# Designing a minibinder against HypA

The target is the hydrogenase maturation factor HypA from Planctomycetota.

Target sequence: MHEAAVAENIIDAVIAQAPKKGGRVIRVVISCGQMNAVNDEAMEFAFDAAAEGTICKGAKLKIKHIPLKAKCKLCGKKFNYDLYDPCCPKCAKSDFEIGEDAPLLLEEIEFEEKR

Starting binder sequence: VEEAERLLEDFRENGGDSESAKEVFRIFKEEAEEYIEEMKELGLSVSVAEEKLEDYEEQFEHGLKADAKDSFEIVLTMLLMLLKDLYEEIKKAQ

This is the structural model for those sequences.
Amino acid sequence: MHEAAVAENIIDAVIAQAPKKGGRVIRVVISCGQMNAVNDEAMEFAFDAAAEGTICKGAKLKIKHIPLKAKCKLCGKKFNYDLYDPCCPKCAKSDFEIGEDAPLLLEEIEFEEKR
Amino acid sequence: VEEAERLLEDFRENGGDSESAKEVFRIFKEEAEEYIEEMKELGLSVSVAEEKLEDYEEQFEHGLKADAKDSFEIVLTMLLMLLKDLYEEIKKAQ
């Protein structure tokens, strides 16, 4: 599953940004768009596995899911596209312009302060 | 998986209507179910795959009810990603 490769890339990025004499990592925040198709439970499991033997061991992962943005072609209303309710909230039509999917971003790294 | 990629490309090129989307989804779902059964026989965990397939089926059904053409491509693209993931899991285990 692609969550494993994503987790390895996150851990590598975190380690590369860590201060050389810094403490352990206690929390990591990422954001990603809908088309990344990330399952939270799988992502958390893969993150915990990839963190073993690193400064990230035991760190908490927070995932922000960024919805697809849509604009109704009929009325111009801008809204978050919901695959479970793919209708314009104003006119209930289903003819949209869909924006670009959000990238996967490493947004925040929290380090332990026990120095 | 290569045949699945061709089916999705043909869907995109041929206007992407709801009847074509339903047929492509049916084919992709059957293939995913076959891979999941093969993963079970290999002793691999299937819970994430089953959850994703269930989610995509529900999303697709809502897209059909709304006649939301953009939903068809989005859901089929994500389901194709799942097919590729499952194929790679089986390939690694063999």

All structures and binding effects described here come from computation, not from measurement.

## Helix 3 and the end of helix 4

The first mutant, Q59M+E89F, is predicted to bind about as well as the starting design, which remains our reference. On binder helix 3, Q59 lies against target L83 and Y84 and hydrogen-bonds to Y84; methionine keeps the packing without the bond. On helix 4, F89 trades a hydrogen bond to the backbone of target M1 for packing against that residue, which binder L86 now touches too. Nonpolar contact may make up for the lost bonds.

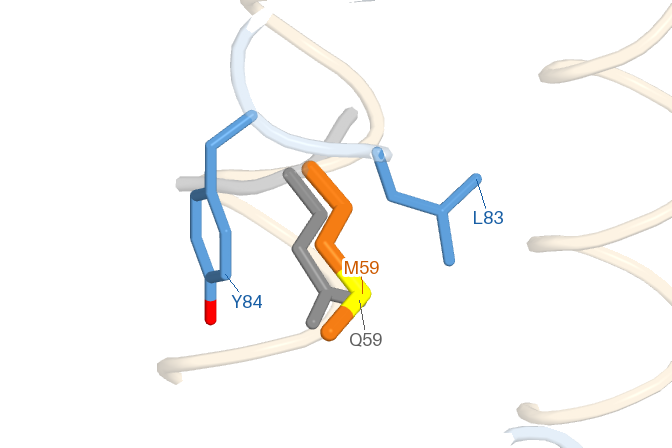
Q59M beside target L83 and Y84, with the old side chain in gray, the new one in orange and target residues in blue. In every panel, a dashed line is a polar contact in that particular model; a bond that most other predictions lack is treated as absent in the text.

Q59M alone also gives roughly unchanged predicted affinity, and the reference stays. Methionine again rests against target L83 and Y84 without the bond to Y84, and binder S71 loses its side-chain hydrogen bond to target Y81. This suggests that the glutamine's bond is dispensable when a flexible side chain of similar size fills its place.

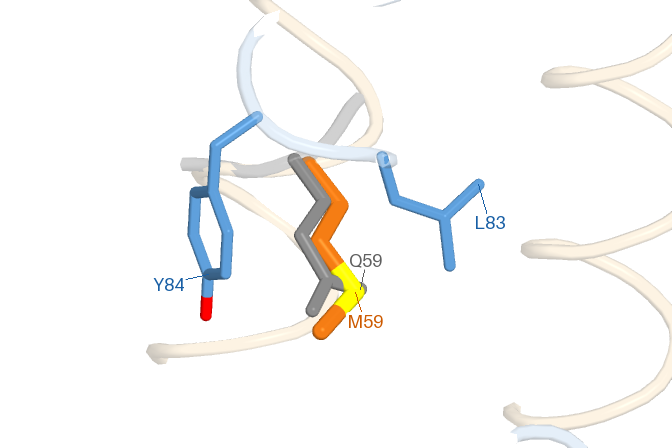
Q59M on its own, with target L83 and Y84.

If the binder takes on K52S, its engagement with the target will likely be severely impaired. Binder K52 lies along target M1, forms a salt bridge with target E3 and donates a hydrogen bond to the backbone of target A37. The mutant cannot be placed reliably on the target, plausibly because serine has neither the reach nor the charge for these interactions.

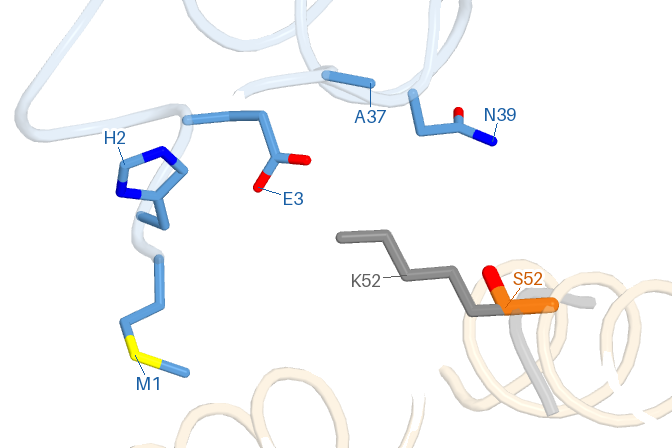
K52S among target M1, H2, E3, A37 and N39.

Predicted binding after G63D is far weaker. Binder G63, on helix 3, only grazes target P86, yet aspartate here leaves no dependable model of the complex. So slight a contact does not explain the loss, though there may be no room for a charged side chain where glycine has only a hydrogen.

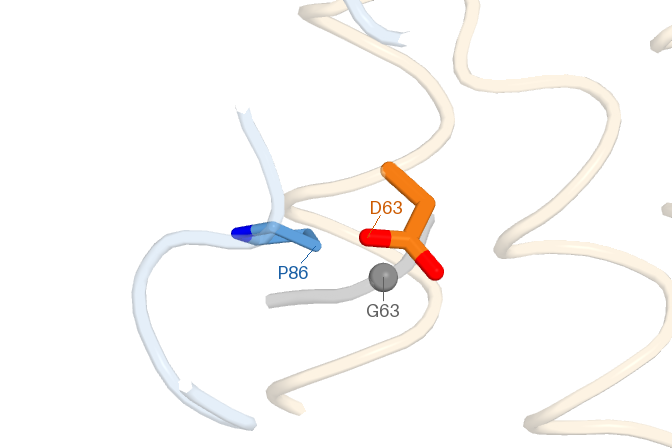
G63D next to target P86.

For D55G, the computed consequence is much worse binding. Binder D55 makes only marginal contact with target Y84, and the mutant's position on the target is uncertain, so the contacts offer little explanation. Glycine generally destabilizes helices, and it may loosen helix 3 between the interface residues K52 and Q59.

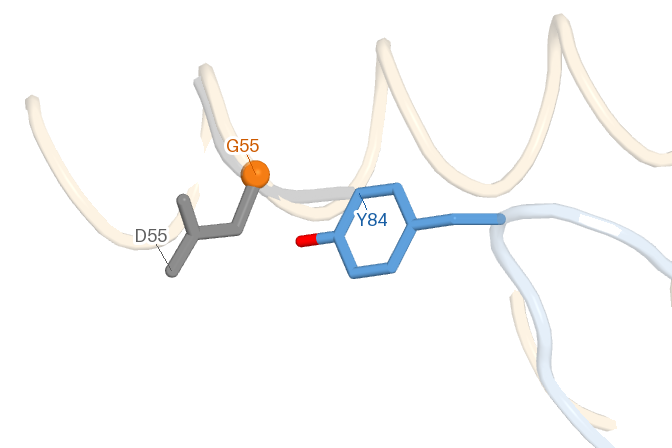
D55G near target Y84, with the mutant laid onto the reference pose.

## Contacts around target M35, N39 and Y84

The mutant M78N+E89S brings a large loss of predicted affinity and has no well-defined bound arrangement. In the reference, binder M78 nestles against target M35 and A37, while binder E89 hydrogen-bonds to the backbone of target M1. Asparagine is a polar replacement on a nonpolar patch, and serine may be too short to reach that backbone. This pair cannot tell us how much each mutation costs.

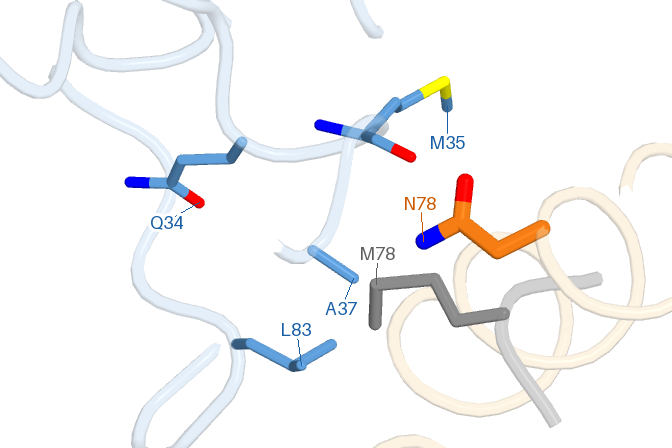
M78N with target Q34, M35, A37 and L83.

With E51L+H62K, engagement will likely be enhanced, and this mutant becomes the reference. Binder E51 hydrogen-bonds to target N39 but sits near the like charge of target E41; leucine removes that charge and only brushes N39. Binder K62 keeps the histidine's packing against target Y84 but loses its hydrogen bond to the Y84 backbone. Elsewhere, binder M81 gains contact with target A37, and binder L82 with target M1. Reduced repulsion and added packing may outweigh the lost bonds, although neither mutation can be credited alone. Both are carried forward.

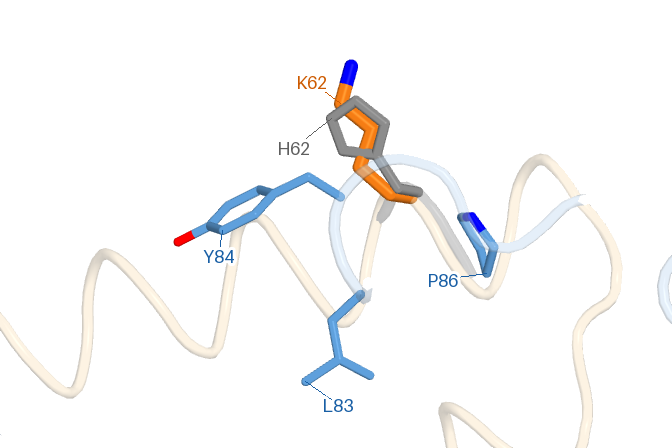
H62K beside target L83, Y84 and P86.

## From target Y81 to the target's N-terminus

Modelled binding after D70L+S71Y is far weaker than that of the new reference. At the start of helix 4, binder D70 touches target I98, and binder S71 hydrogen-bonds to target Y81 through both backbone and side chain. No trustworthy complex emerges for the mutant. Tyrosine may be too large to reproduce the serine's bonding geometry, but the leucine could contribute as well.

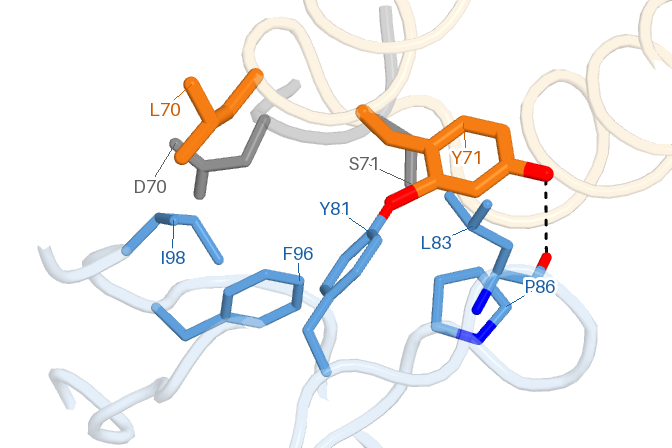
D70L+S71Y with target Y81, L83, P86, F96 and I98.

In the case of D85L, predicted binding worsens sharply. In the reference, binder D85 sits against target M1 and H2 and hydrogen-bonds to both the backbone and the side chain of H2. Leucine cannot make these bonds, and the mutant's binding mode is unresolved. D85 also lies near the like charge of target E3, but here the polar contacts appear to be worth more than relief from repulsion.

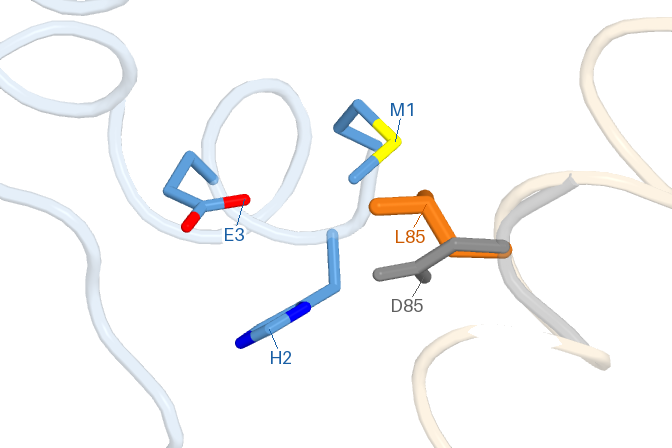
D85L at target M1, H2 and E3, with the mutant laid onto the reference pose.

Y56W+Q59H leads to a steep drop in predicted affinity, with no reliable placement on the target. Binder Y56 only skims target A37, while binder Q59 contacts target L83 and Y84 and hydrogen-bonds to the latter. Since methionine is tolerated at 59, losing that bond is unlikely to be the whole cause. The rigid histidine ring, the bulkier tryptophan or both may fit poorly.

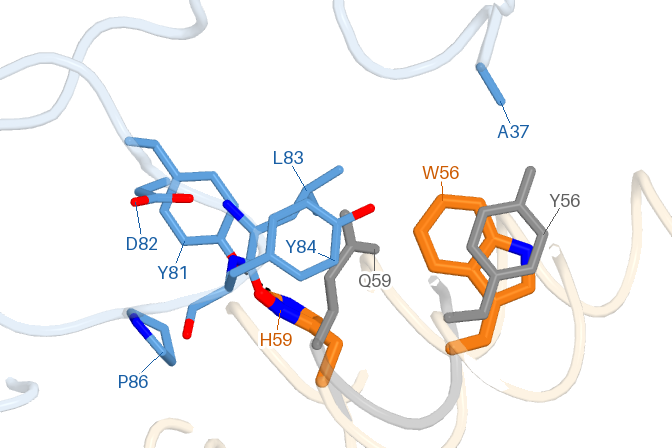
Y56W+Q59H with target A37, Y81, D82, L83, Y84 and P86.

If the binder carries M78R, its engagement is expected to be greatly impaired. The reference's M78 lies against target Q34, M35 and A37. Arginine gives up this packing for a hydrogen bond to the backbone of Q34. The site seems to favor a nonpolar side chain, a reading that also fits the loss with M78N+E89S.

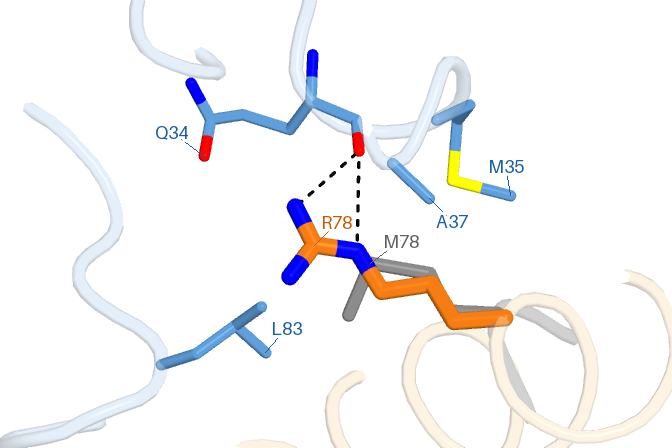
M78R beside target Q34, M35, A37 and L83.

Binding after K52Y is computed to be much weaker, and the bound structure is uncertain. Tyrosine offers ample surface for packing against target M1, but it cannot replace the lysine's salt bridge to target E3, and its hydroxyl may miss the backbone of target A37. With both a small and a large neutral replacement faring badly, binder position 52 probably depends on a positive charge at the end of a flexible chain.

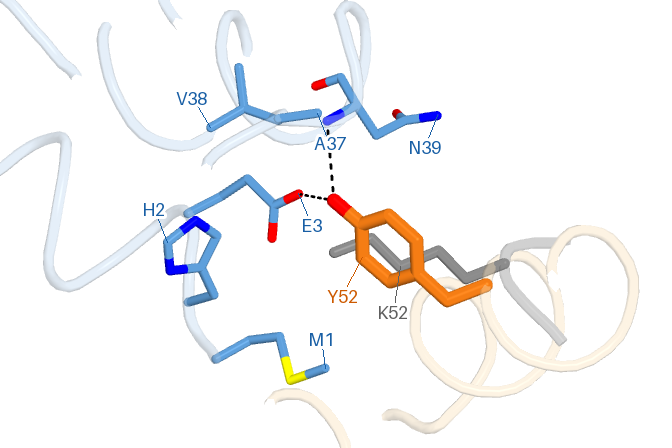
K52Y among target M1, H2, E3, A37, V38 and N39.

For Q59Y+I74A, the prediction is that binding worsens greatly, leaving no convincing docked arrangement. Binder I74 sits in a hydrophobic cluster of target M35, L68, Y81 and L83, which alanine would leave largely unfilled. Tyrosine at binder position 59 may also disturb the glutamine's site against target L83 and Y84. The two effects cannot be separated here.

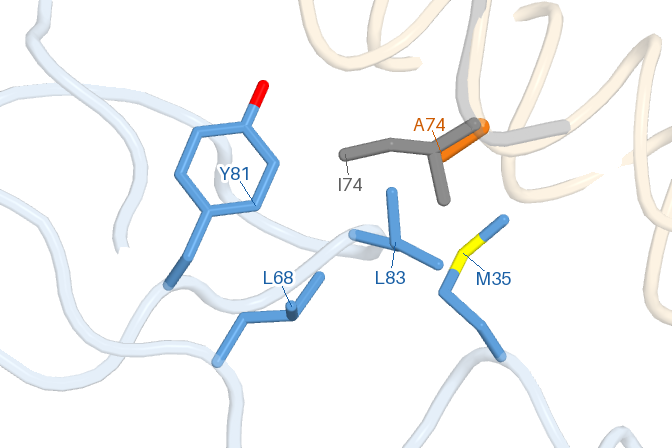
I74A with target M35, L68, Y81 and L83, the mutant laid onto the reference pose.

S71F gives a loss of predicted affinity. The serine's hydrogen bonds to target Y81 give way to ring contacts with target Y81, L83 and P86. Other binder residues are affected: I74 exchanges target L83 for I98, M78 loses target Q34, and D70 leaves target I98 and comes near the like charge of target D95. The added packing apparently does not repay the lost bonds and the shifted fit.

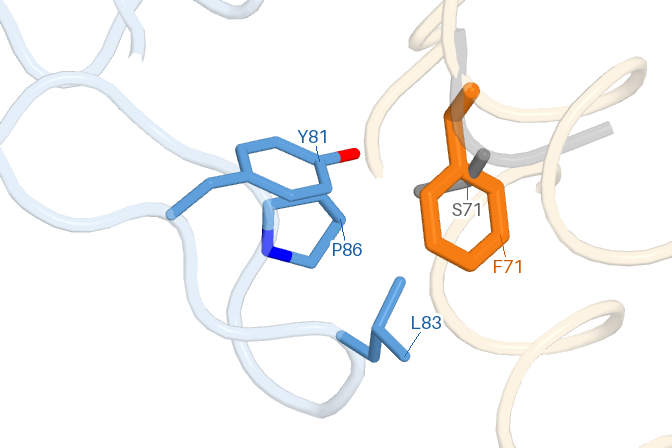
S71F against target Y81, L83 and P86.

With E58H+D85Q, engagement will likely suffer badly. Binder E58 rests against target Y84, and binder D85 hydrogen-bonds to target H2; the mutant's placement is too uncertain to assign new contacts. Glutamine can form hydrogen bonds but is longer than aspartate and uncharged. A need for aspartate at 85 would agree with D85L, though E58H may share responsibility.

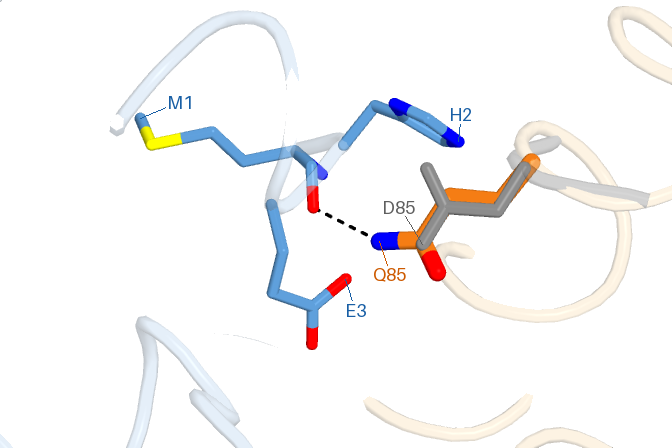
D85Q beside target M1, H2 and E3.

Predicted binding after E58W+I74V is weaker. Tryptophan keeps the contact with target Y84, while the shorter valine retains target M35 and L68 but no longer reaches Y81 or L83. Binder K52 loses contact with target M1, and the hydrogen bonds from binder Q59 to target Y84 and from the binder S71 backbone to target Y81 disappear. In return, binder D55 bonds to target Y84, and binder A68 and S71 touch target F96 and Y81, respectively. An underfilled hydrophobic cluster would fit both this result and Q59Y+I74A, but neither isolates position 74.

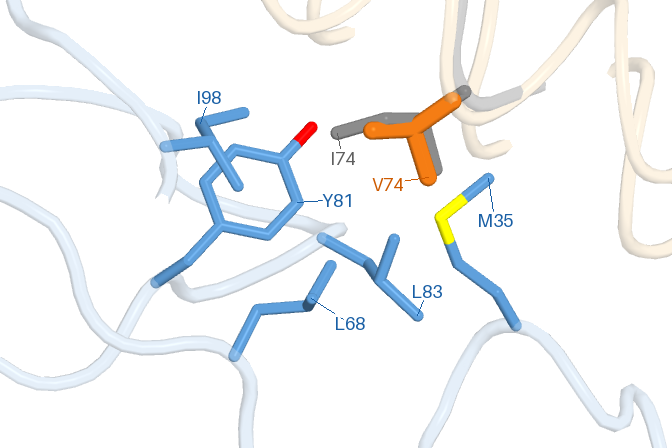
I74V among target M35, L68, Y81, L83 and I98.

## Helix 4 beside target M1 and I98

The computed consequence of L82F is far poorer binding. Binder L82 touches target M1 in the reference, whereas the phenylalanine mutant has no clear bound position. Both side chains are hydrophobic, so shape is the likelier cause: the ring may crowd target M1 or disturb the packing between the binder's own helices.

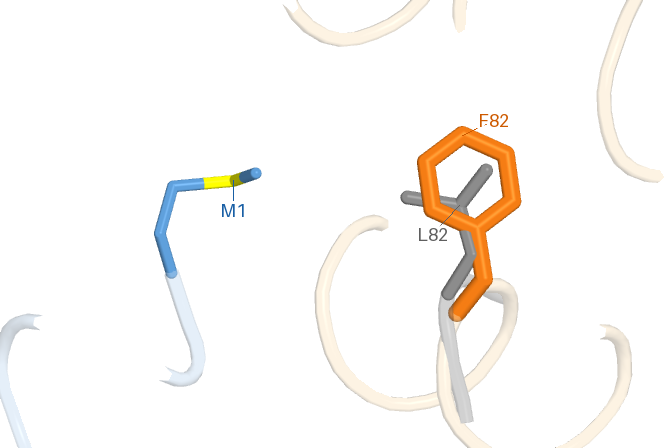
L82F next to target M1.

D70A yields a large gain in predicted affinity and becomes the reference. Alanine keeps the aspartate's contact with target I98, and binder A66 loses its contact with target P86, so the contacts alone do not explain the gain. Alanine may be a better neighbor for the nonpolar I98, and it removes a negative charge that comes near target D95 in the S71F mutant. The loss with D70L+S71Y, which also removes that charge, could reflect the bulk added at either position.

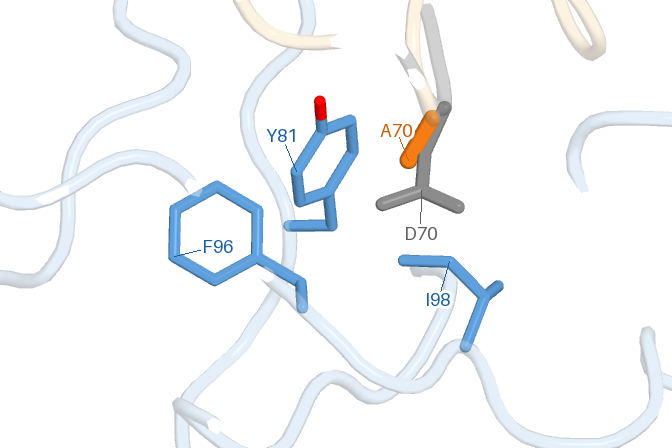
D70A with target Y81, F96 and I98.

## The interface as a whole

The best design overall is E51L+H62K+D70A. It is predicted to bind far better than the starting design, and its interface is modelled with confidence.

Final binder sequence: VEEAERLLEDFRENGGDSESAKEVFRIFKEEAEEYIEEMKELGLSVSVAELKLEDYEEQFEKGLKADAKASFEIVLTMLLMLLKDLYEEIKKAQ

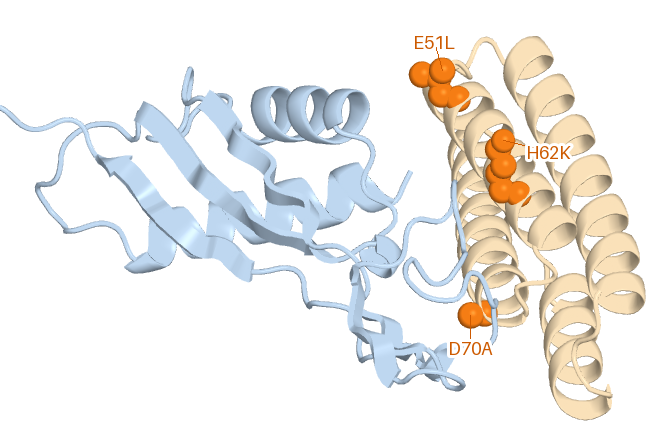
The final complex, with the target in pale blue, the binder in pale orange and the side chains that differ from the start as orange spheres.

The predictions favor a binder that meets HypA with helices 3 and 4, combining specific polar contacts with a hydrophobic center. At the target's N-terminus, they favor lysine at binder position 52 for target E3 and the A37 backbone, aspartate at 85 for target H2, and leucine over phenylalanine at 82. In the center, they favor methionine at 78 against target Q34 and M35 and, on the evidence of double mutants, isoleucine at 74 to fill the cluster of target M35, L68, Y81 and L83.

Small side chains are preferred around the turn between these helices: glycine at 63 near target P86, alanine at 70 against target I98, and serine at 71 to hydrogen-bond with target Y81. Binder L51 and K62 are favored as a pair, while methionine at 59 is tolerated in the starting design, with or without phenylalanine at 89. The predictions argue against glycine at 55, aspartate at 63, aromatic rings at 71 or 82, and polar or charged residues at 78. Both improvements remove an acidic residue, but that is no general rule for this target, since the predictions favor keeping binder D55 and D85.